A glutamate on a helix of bacterial phosphoheptose isomerase stands out in the site studied here, ringed by hydroxyl groups from a nanobody binder.

Target sequence: MNYQIIKNWEKKIIYVDIDETICNTPSCRNYERAVPNMSNIDKINKLSVNNEIVYWTARGTGSGINWEKVTIEQFENWGVKCQSLKFNKPVYDIFIDDKNVESKLFFNDN

Starting nanobody: QVQLVESGGGSVQAGGSLRLSCAASGRTDSLKAMAWFRQAPGKERENVAVISLLSGRAYYAESVKGRFTISRDNAKNTVYLQMNSLKPEDTAVYYCAASRKIVGPRFDPEDFAYWGQGTQVTVSS

The two are predicted to dock like this:
Amino acid sequence: MNYQIIKNWEKKIIYVDIDETICNTPSCRNYERAVPNMSNIDKINKLSVNNEIVYWTARGTGSGINWEKVTIEQFENWGVKCQSLKFNKPVYDIFIDDKNVESKLFFNDN
Amino acid sequence: QVQLVESGGGSVQAGGSLRLSCAASGRTDSLKAMAWFRQAPGKERENVAVISLLSGRAYYAESVKGRFTISRDNAKNTVYLQMNSLKPEDTAVYYCAASRKIVGPRFDPEDFAYWGQGTQVTVSS
Repeated sequence: MNYQIIKNWEKKIIYVDIDETICNTPSCRNYERAVPNMSNIDKINKLSVNNEIVYWTARGTGSGINWEKVTIEQFENWGVKCQSLKFNKPVYDIFIDDKNVESKLFFNDN
Repeated sequence: QVQLVESGGGSVQAGGSLRLSCAASGRTDSLKAMAWFRQAPGKERENVAVISLLSGRAYYAESVKGRFTISRDNAKNTVYLQMNSLKPEDTAVYYCAASRKIVGPRFDPEDFAYWGQGTQVTVSS
């Protein structure tokens, strides 16, 4: 399916990752030093007008550290228009799924 | 449904102070931000101040920084706007607004789904 046609989605529930999706985070899991990708944030904000956006992150899943305060403050600073922020995403290397969109292709085509 | 009721508006001489209140009722448990906007006759609605109900951080329009303070009570259902050193250009209808979205320093009216009726503030020279 053409990703540009899909960007006109309405009434969808869309799960969006944080790190390496709407920001770049140093490889040592130093989330405090994440650098926002403002172009990608703006594109998801536009989708949030007619869709339910759920940000879901593995921040802290492996370490047990609570990153909620940092993440909320980053979203405020970056202008992320977020109604739903979820933690405890499993840590994985590869995700094979029929309801998956590769983020680089999605953001490049939109 | 969320209902917002403003109070505390009125008339004051330049240099004076007023304190606005906004009480939220209804389904308030998912609110993430509350804000004040204002609109003078013939002008577009402009942002004044917002407080995050998640972080407790406050953000202000440049025109009111250092003069206005937004705050909330511990229950997160009531917010206040303390307006000091008032100027004639602060004359406007002030609106309380609430959102179920995280918002930051660049908050816009479109980010807010719930609005109060407005309260008039008049600052005479």

Nothing here is measured: the structures are computed, and each mutation's effect is inferred from a model's assessment of the interface. Numbering runs sequentially along each chain, without an antibody scheme.

That glutamate, the target's Glu76, initially hydrogen-bonds with Ser52, Ser55 and Tyr59 in the binder's CDR2 loop, while CDR3 lies against the target's Lys81–Gln83 loop. Every variant mutates the working design, the best nanobody so far, and is compared with it.

## Variant 1

Is the interaction with the target likely to be reinforced by Ser52Thr and Arg106Phe?

Result: No, it is likely to be badly undermined. The model finds no reliable pose. Ser52 hydrogen-bonds to target Glu76, and threonine's extra methyl may crowd that bond. Arg106 has no stable contact to lose, but either mutation could be responsible.

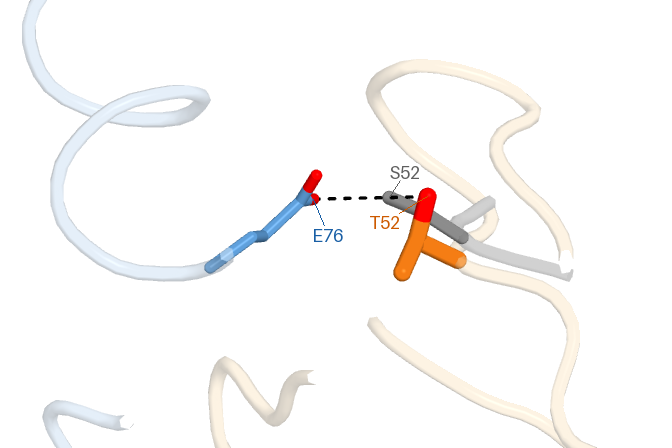
Ser52Thr beside target Glu76, with the old side chain gray, the new one orange and the target blue. These views use one predicted model apiece and draw its polar contacts as dashes; a bond that most other predictions lack is treated as absent in the text.

## Variant 2

Is the Arg100Tyr and Val103His variant predicted to bind the target more weakly than the working design, or more strongly?

Result: Much more weakly, most likely. In CDR3, Arg100 only grazes target Cys82 and Gln83, and Val103 grazes Glu76. With rings at both positions, the binder has no dependable placement. Such faint contacts do not explain so large a loss.

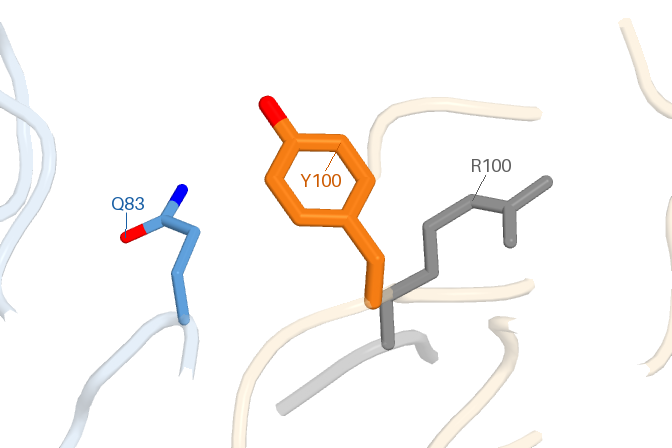
Arg100Tyr beside target Gln83.

## Variant 3

Would Leu54Asp with Arg100Asn hurt how this binder sticks to the target?

Result: Yes, the pair is predicted to hurt greatly, leaving the binding mode uncertain. Leu54 in CDR2 rests against target Ile72. Aspartate would put a negative charge by that hydrophobic residue, close to the target's glutamates. This is a plausible cause, though the peripheral Arg100Asn may contribute.

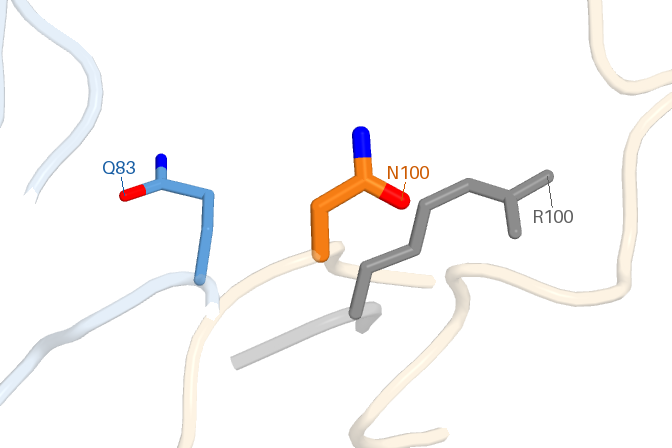
Arg100Asn beside target Gln83.

## Variant 4

Should the combination of Ser52Tyr and Ser55Asn be avoided?

Result: Yes, predicted binding drops sharply. Both serines hydrogen-bond to target Glu76. Tyrosine and asparagine can also donate hydrogen bonds, but their longer side chains may not fit so near the carboxylate. No convincing pose emerges.

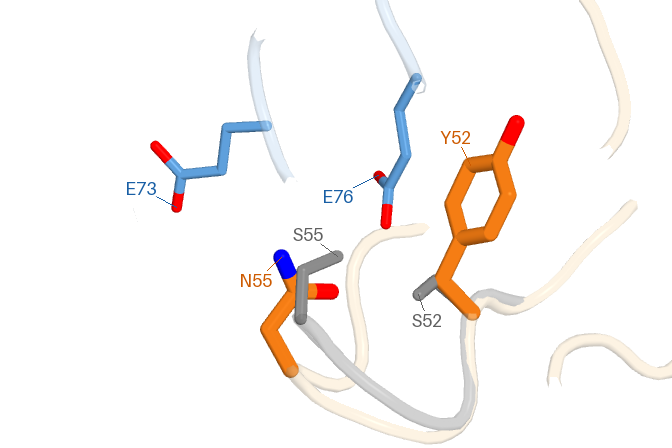
Ser52Tyr and Ser55Asn laid onto the earlier design's pose, with target Glu73 and Glu76.

## Variant 5

What is the likely effect of Tyr59His and Gly104Val?

Result: Likely a loss in binding, with no trustworthy pose. Histidine may be too short to keep Tyr59's hydrogen bond to target Glu76. Gly104 only brushes that glutamate, but valine could restrict the CDR3 backbone.

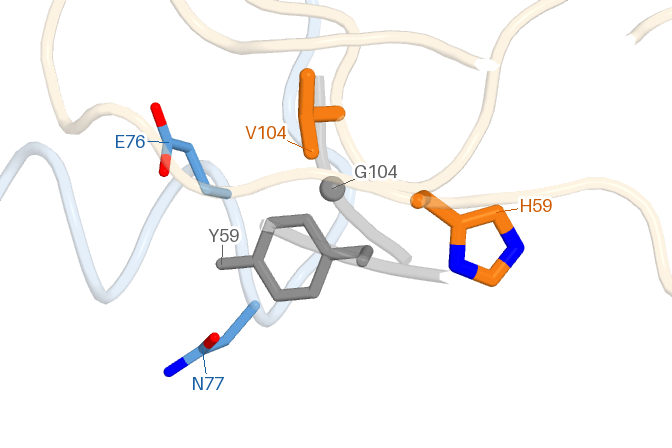
Tyr59His and Gly104Val beside target Glu76 and Asn77.

## Variant 6

What happens to predicted binding when the binder carries Ser52Tyr and Val103His?

Result: Binding probably deteriorates severely, and the model cannot settle on a pose. Ser52's hydrogen bond and Val103's light touch both involve target Glu76, so larger residues may crowd it from both loops. Neither mutation has been tested alone, and the starting nanobody remains the working design.

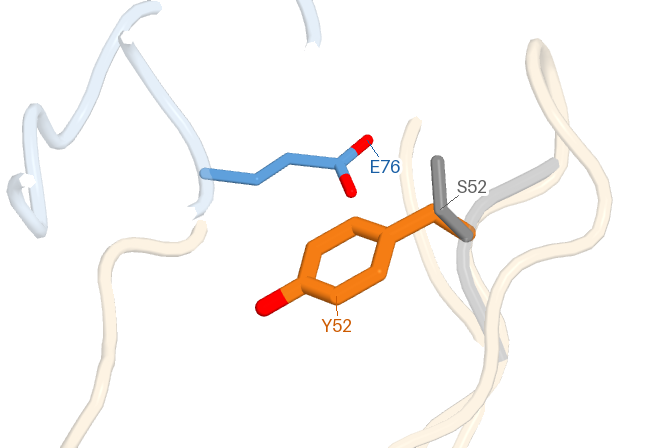
Ser52Tyr laid onto the earlier design's pose, with target Glu76.

## Variant 7

Are Arg100Leu and Pro105Arg likely to reinforce the interaction?

Result: Yes, it is likely reinforced, and both mutations enter the working design. Pro105 merely skims target Glu76, whereas Arg105 forms a backbone-to-backbone hydrogen bond with it and also hydrogen-bonds to Asn77. Unlike proline, arginine has a backbone NH to offer, which may suit this helix end. Leu100 stays marginal, just reaching target Gln83.

Elsewhere, binder Arg57 gains a salt bridge to Glu73, and Arg106 gains one to Asp42 while settling against Gly79. Binder Ile102 loses its packing on Phe75 and Glu76. The new contacts suggest a role for position 105, but do not separate the mutations.

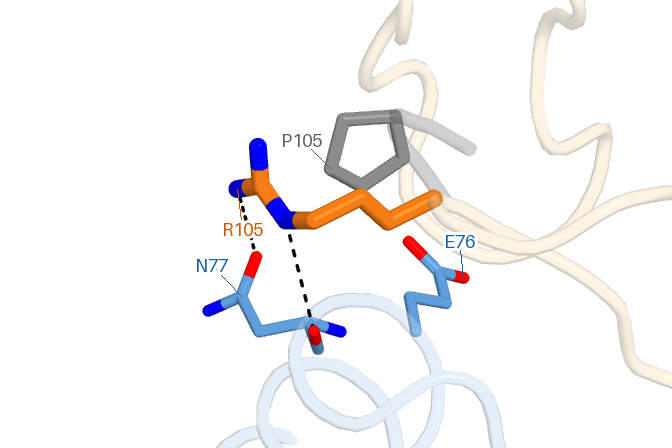
Pro105Arg beside target Glu76 and Asn77.

## Variant 8

Would Arg57Asp with Ile102Tyr make predicted binding weaker or stronger?

Result: Far weaker, most likely, with no credible pose. Aspartate turns Arg57's salt bridge with target Glu73 into a probable repulsion. Ile102 packs against target Cys82 and hydrogen-bonds to it through the backbone, and a rigid tyrosine ring may not fit there.

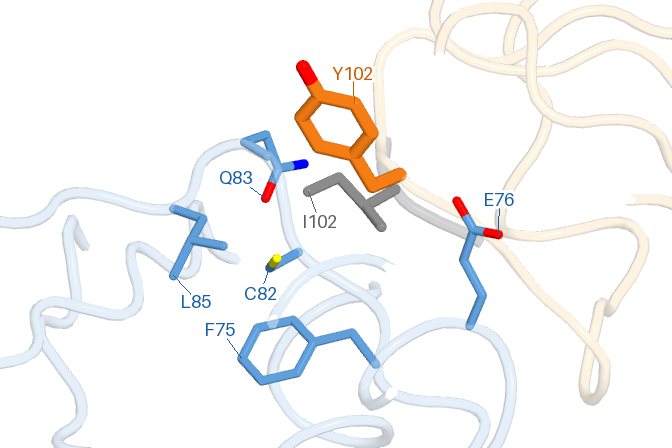
Ile102Tyr laid onto the earlier design's pose, with target Phe75, Glu76, Cys82, Gln83 and Leu85.

## Variant 9

Would Ile102Lys and Asp111Tyr hurt the binder's hold on the target?

Result: Yes, they are predicted to hurt badly. Lysine brings a charge to the largely nonpolar spot by target Cys82, while tyrosine cannot keep the salt bridge from Asp111, in CDR3, to target Lys81. Either could explain why the model cannot place the binder reliably.

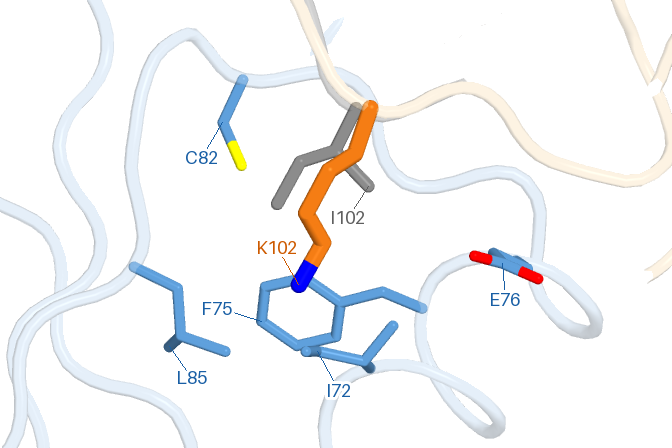
Ile102Lys laid onto the earlier design's pose, with target Ile72, Phe75, Glu76, Cys82 and Leu85.

## Variant 10

Should Tyr59Arg with Asp108Ala be avoided?

Result: Yes, computed binding falls steeply. Tyr59 packs and hydrogen-bonds against target Glu76, but Arg59 scarcely reaches Glu76 or Asn77, despite its complementary charge. In CDR3, Asp108's salt bridge to target Lys81 disappears, and alanine makes no lasting contact.

Binder Arg57 moves its salt bridge from Glu73 to Glu76 and hydrogen-bonds to Glu73's backbone, while Arg105 loses its bonds to Glu76 and Asn77.

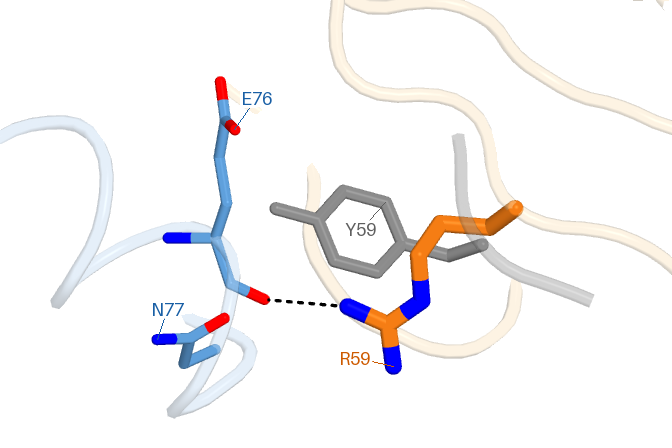
Tyr59Arg beside target Glu76 and Asn77.

## Variant 11

What effect is expected from Ile102Met and Asp108Glu?

Result: Likely a gain in binding, so the working design keeps both. Met102 retains isoleucine's packing and backbone hydrogen bond with target Cys82, and also reaches Ile72, Phe75 and Leu85. Its flexible, unbranched side chain seems to suit this hydrophobic pocket between helix and strand. Glu108 preserves the salt bridge to target Lys81, and its longer reach may also help.

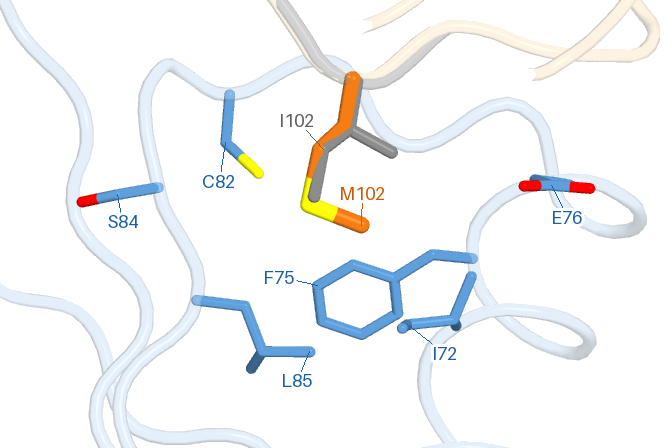
Ile102Met among target Ile72, Phe75, Glu76, Cys82, Ser84 and Leu85.

## Variant 12

What happens to modelled binding with Arg57Val and Lys101Ser?

Result: Binding probably deteriorates a great deal. Val57 gives up arginine's packing and salt bridge with target Glu73, only skirting it and Glu76. In CDR3, Lys101 hydrogen-bonds to target Ser48 and lies along Cys82 and Gln83, whereas serine offers just a hydrogen bond to Gln83. Both replacements seem too short. Binder Met102 also leaves Leu85, and Arg106 loses a backbone hydrogen bond to Lys81.

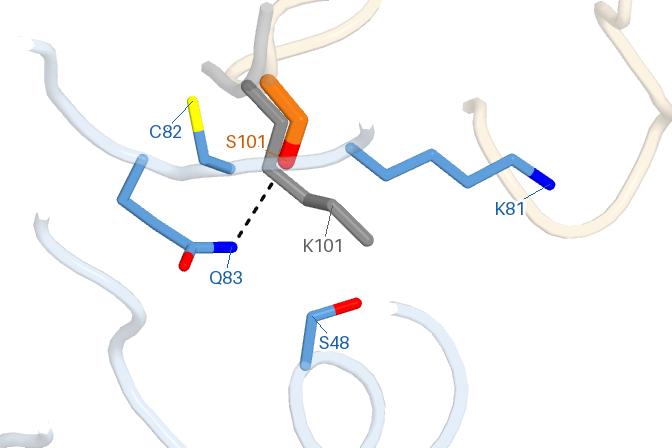
Lys101Ser beside target Ser48, Lys81, Cys82 and Gln83.

## Variant 13

Is the interaction likely to be reinforced by Arg105Tyr and Arg106Gln?

Result: No, it is likely to be heavily undermined. Tyr105 rests on target Trp78 and Gly79 but lacks arginine's hydrogen bonds to Glu76 and Asn77, so a backbone NH alone seems insufficient. Neutral Gln106 keeps none of Arg106's contacts with target Asp42, Gly79 and Lys81.

Binder Lys101 gains a hydrogen bond to Ser48's backbone, but Glu108 loses its salt bridge, Tyr59 its packing on Glu76, and Met102 its contact with Leu85.

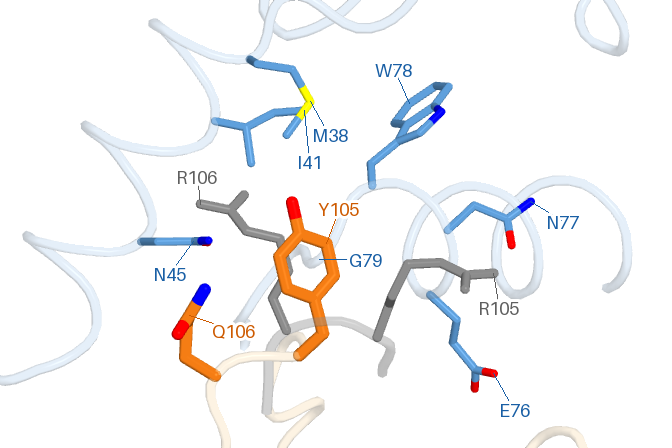
Arg105Tyr and Arg106Gln near target Met38, Ile41, Asn45 and the Glu76–Gly79 stretch.

## Variant 14

Is the Leu100Gln and Asp111Trp variant predicted to bind more weakly or more strongly?

Result: Much more weakly, most likely. Gln100, like leucine, hardly meets target Gln83. Trp111 lies against target Ser48 and Lys81 but forfeits aspartate's salt bridge to Lys81, suggesting that charge matters more than bulk here. Binder Tyr59 and Met102 lose packing on Glu76 and Leu85 respectively, and Arg105 loses its backbone bond to Glu76.

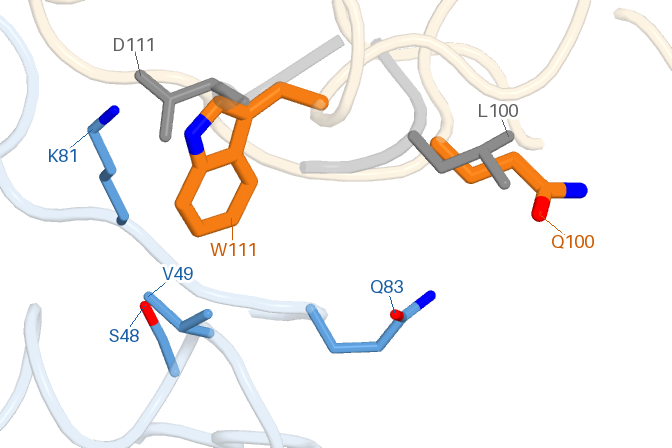
Leu100Gln and Asp111Trp beside target Ser48, Val49, Lys81 and Gln83.

## Variant 15

Would Ser52Gln with Leu54Ala hurt how the binder sticks?

Result: Yes, the predicted harm is large, and no pose is dependable. Glutamine may be too long to reproduce Ser52's hydrogen bond to target Glu76, and alanine too small to cover Ile72 as Leu54 does.

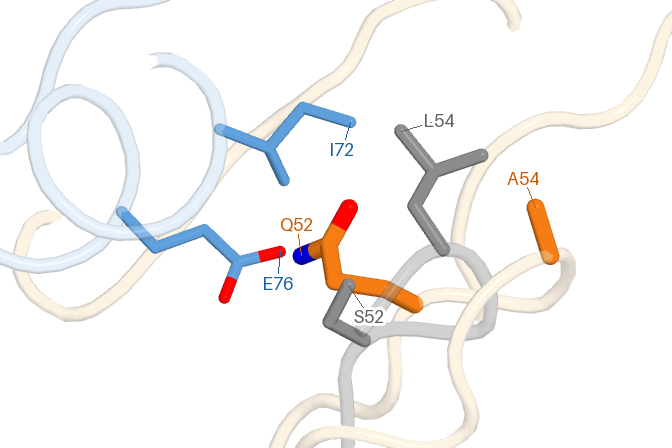
Ser52Gln and Leu54Ala beside target Ile72 and Glu76.

## Variant 16

Should Arg105Pro with Arg106Asp be avoided?

Result: Yes, modelled binding drops markedly. Restoring proline removes Arg105's hydrogen bonds to target Glu76 and Asn77, leaving a glancing touch on Glu76. Asp106 trades Arg106's contacts, including the salt bridge to target Asp42, for a faint one with Lys81, and may be repelled by Asp42. Binder Arg57 and Glu108 lose their salt bridges too, and Met102 slips off Leu85.

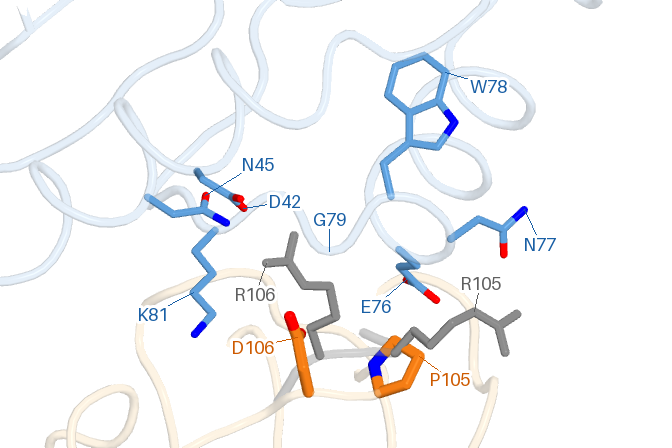
Arg105Pro and Arg106Asp near target Asp42, Asn45, the Glu76–Gly79 stretch and Lys81.

## What the target wants from a binder

The best design overall is variant 11, carrying Arg100Leu, Ile102Met, Pro105Arg and Asp108Glu. It is predicted to bind far better than the starting nanobody, with a confidently modelled interface.

Final nanobody: QVQLVESGGGSVQAGGSLRLSCAASGRTDSLKAMAWFRQAPGKERENVAVISLLSGRAYYAESVKGRFTISRDNAKNTVYLQMNSLKPEDTAVYYCAASLKMVGRRFEPEDFAYWGQGTQVTVSS

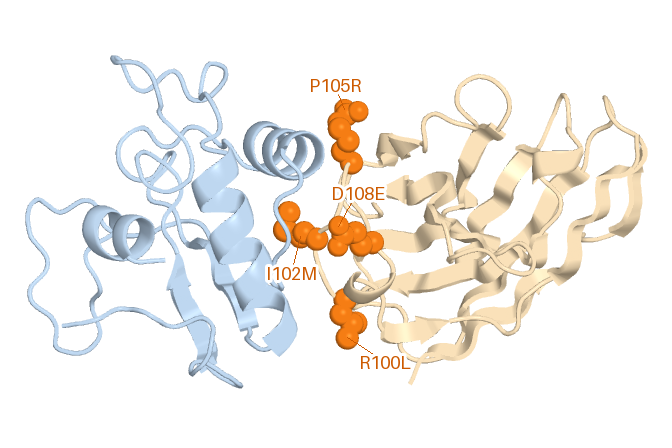
The whole final complex, with the target pale blue, the binder pale orange and side chains that differ from the start as orange spheres.

Because mutations come in pairs, preferences at single positions are inferences. Around target Glu76, the predictions favor the binder's small hydroxyls at Ser52 and Ser55 and the longer reach of Tyr59. They favor hydrophobic side chains at Leu54, against target Ile72, and at Met102, in the pocket of Ile72, Phe75, Cys82 and Leu85.

They also favor matched charges: binder Arg57 opposite Glu73, Arg106 opposite Asp42, and Glu108 and Asp111 opposite Lys81. Binder Arg105 supplies hydrogen bonds to Glu76 and Asn77, Lys101 spans Ser48 and the Cys82–Gln83 segment, and the unvaried Lys32 in CDR1 hydrogen-bonds to Gln83's backbone.

The predictions argue against enlarging binder position 52, shortening 54 or 101, putting a charge or ring at 102, placing proline or tyrosine at 105, and removing or reversing the paired charges.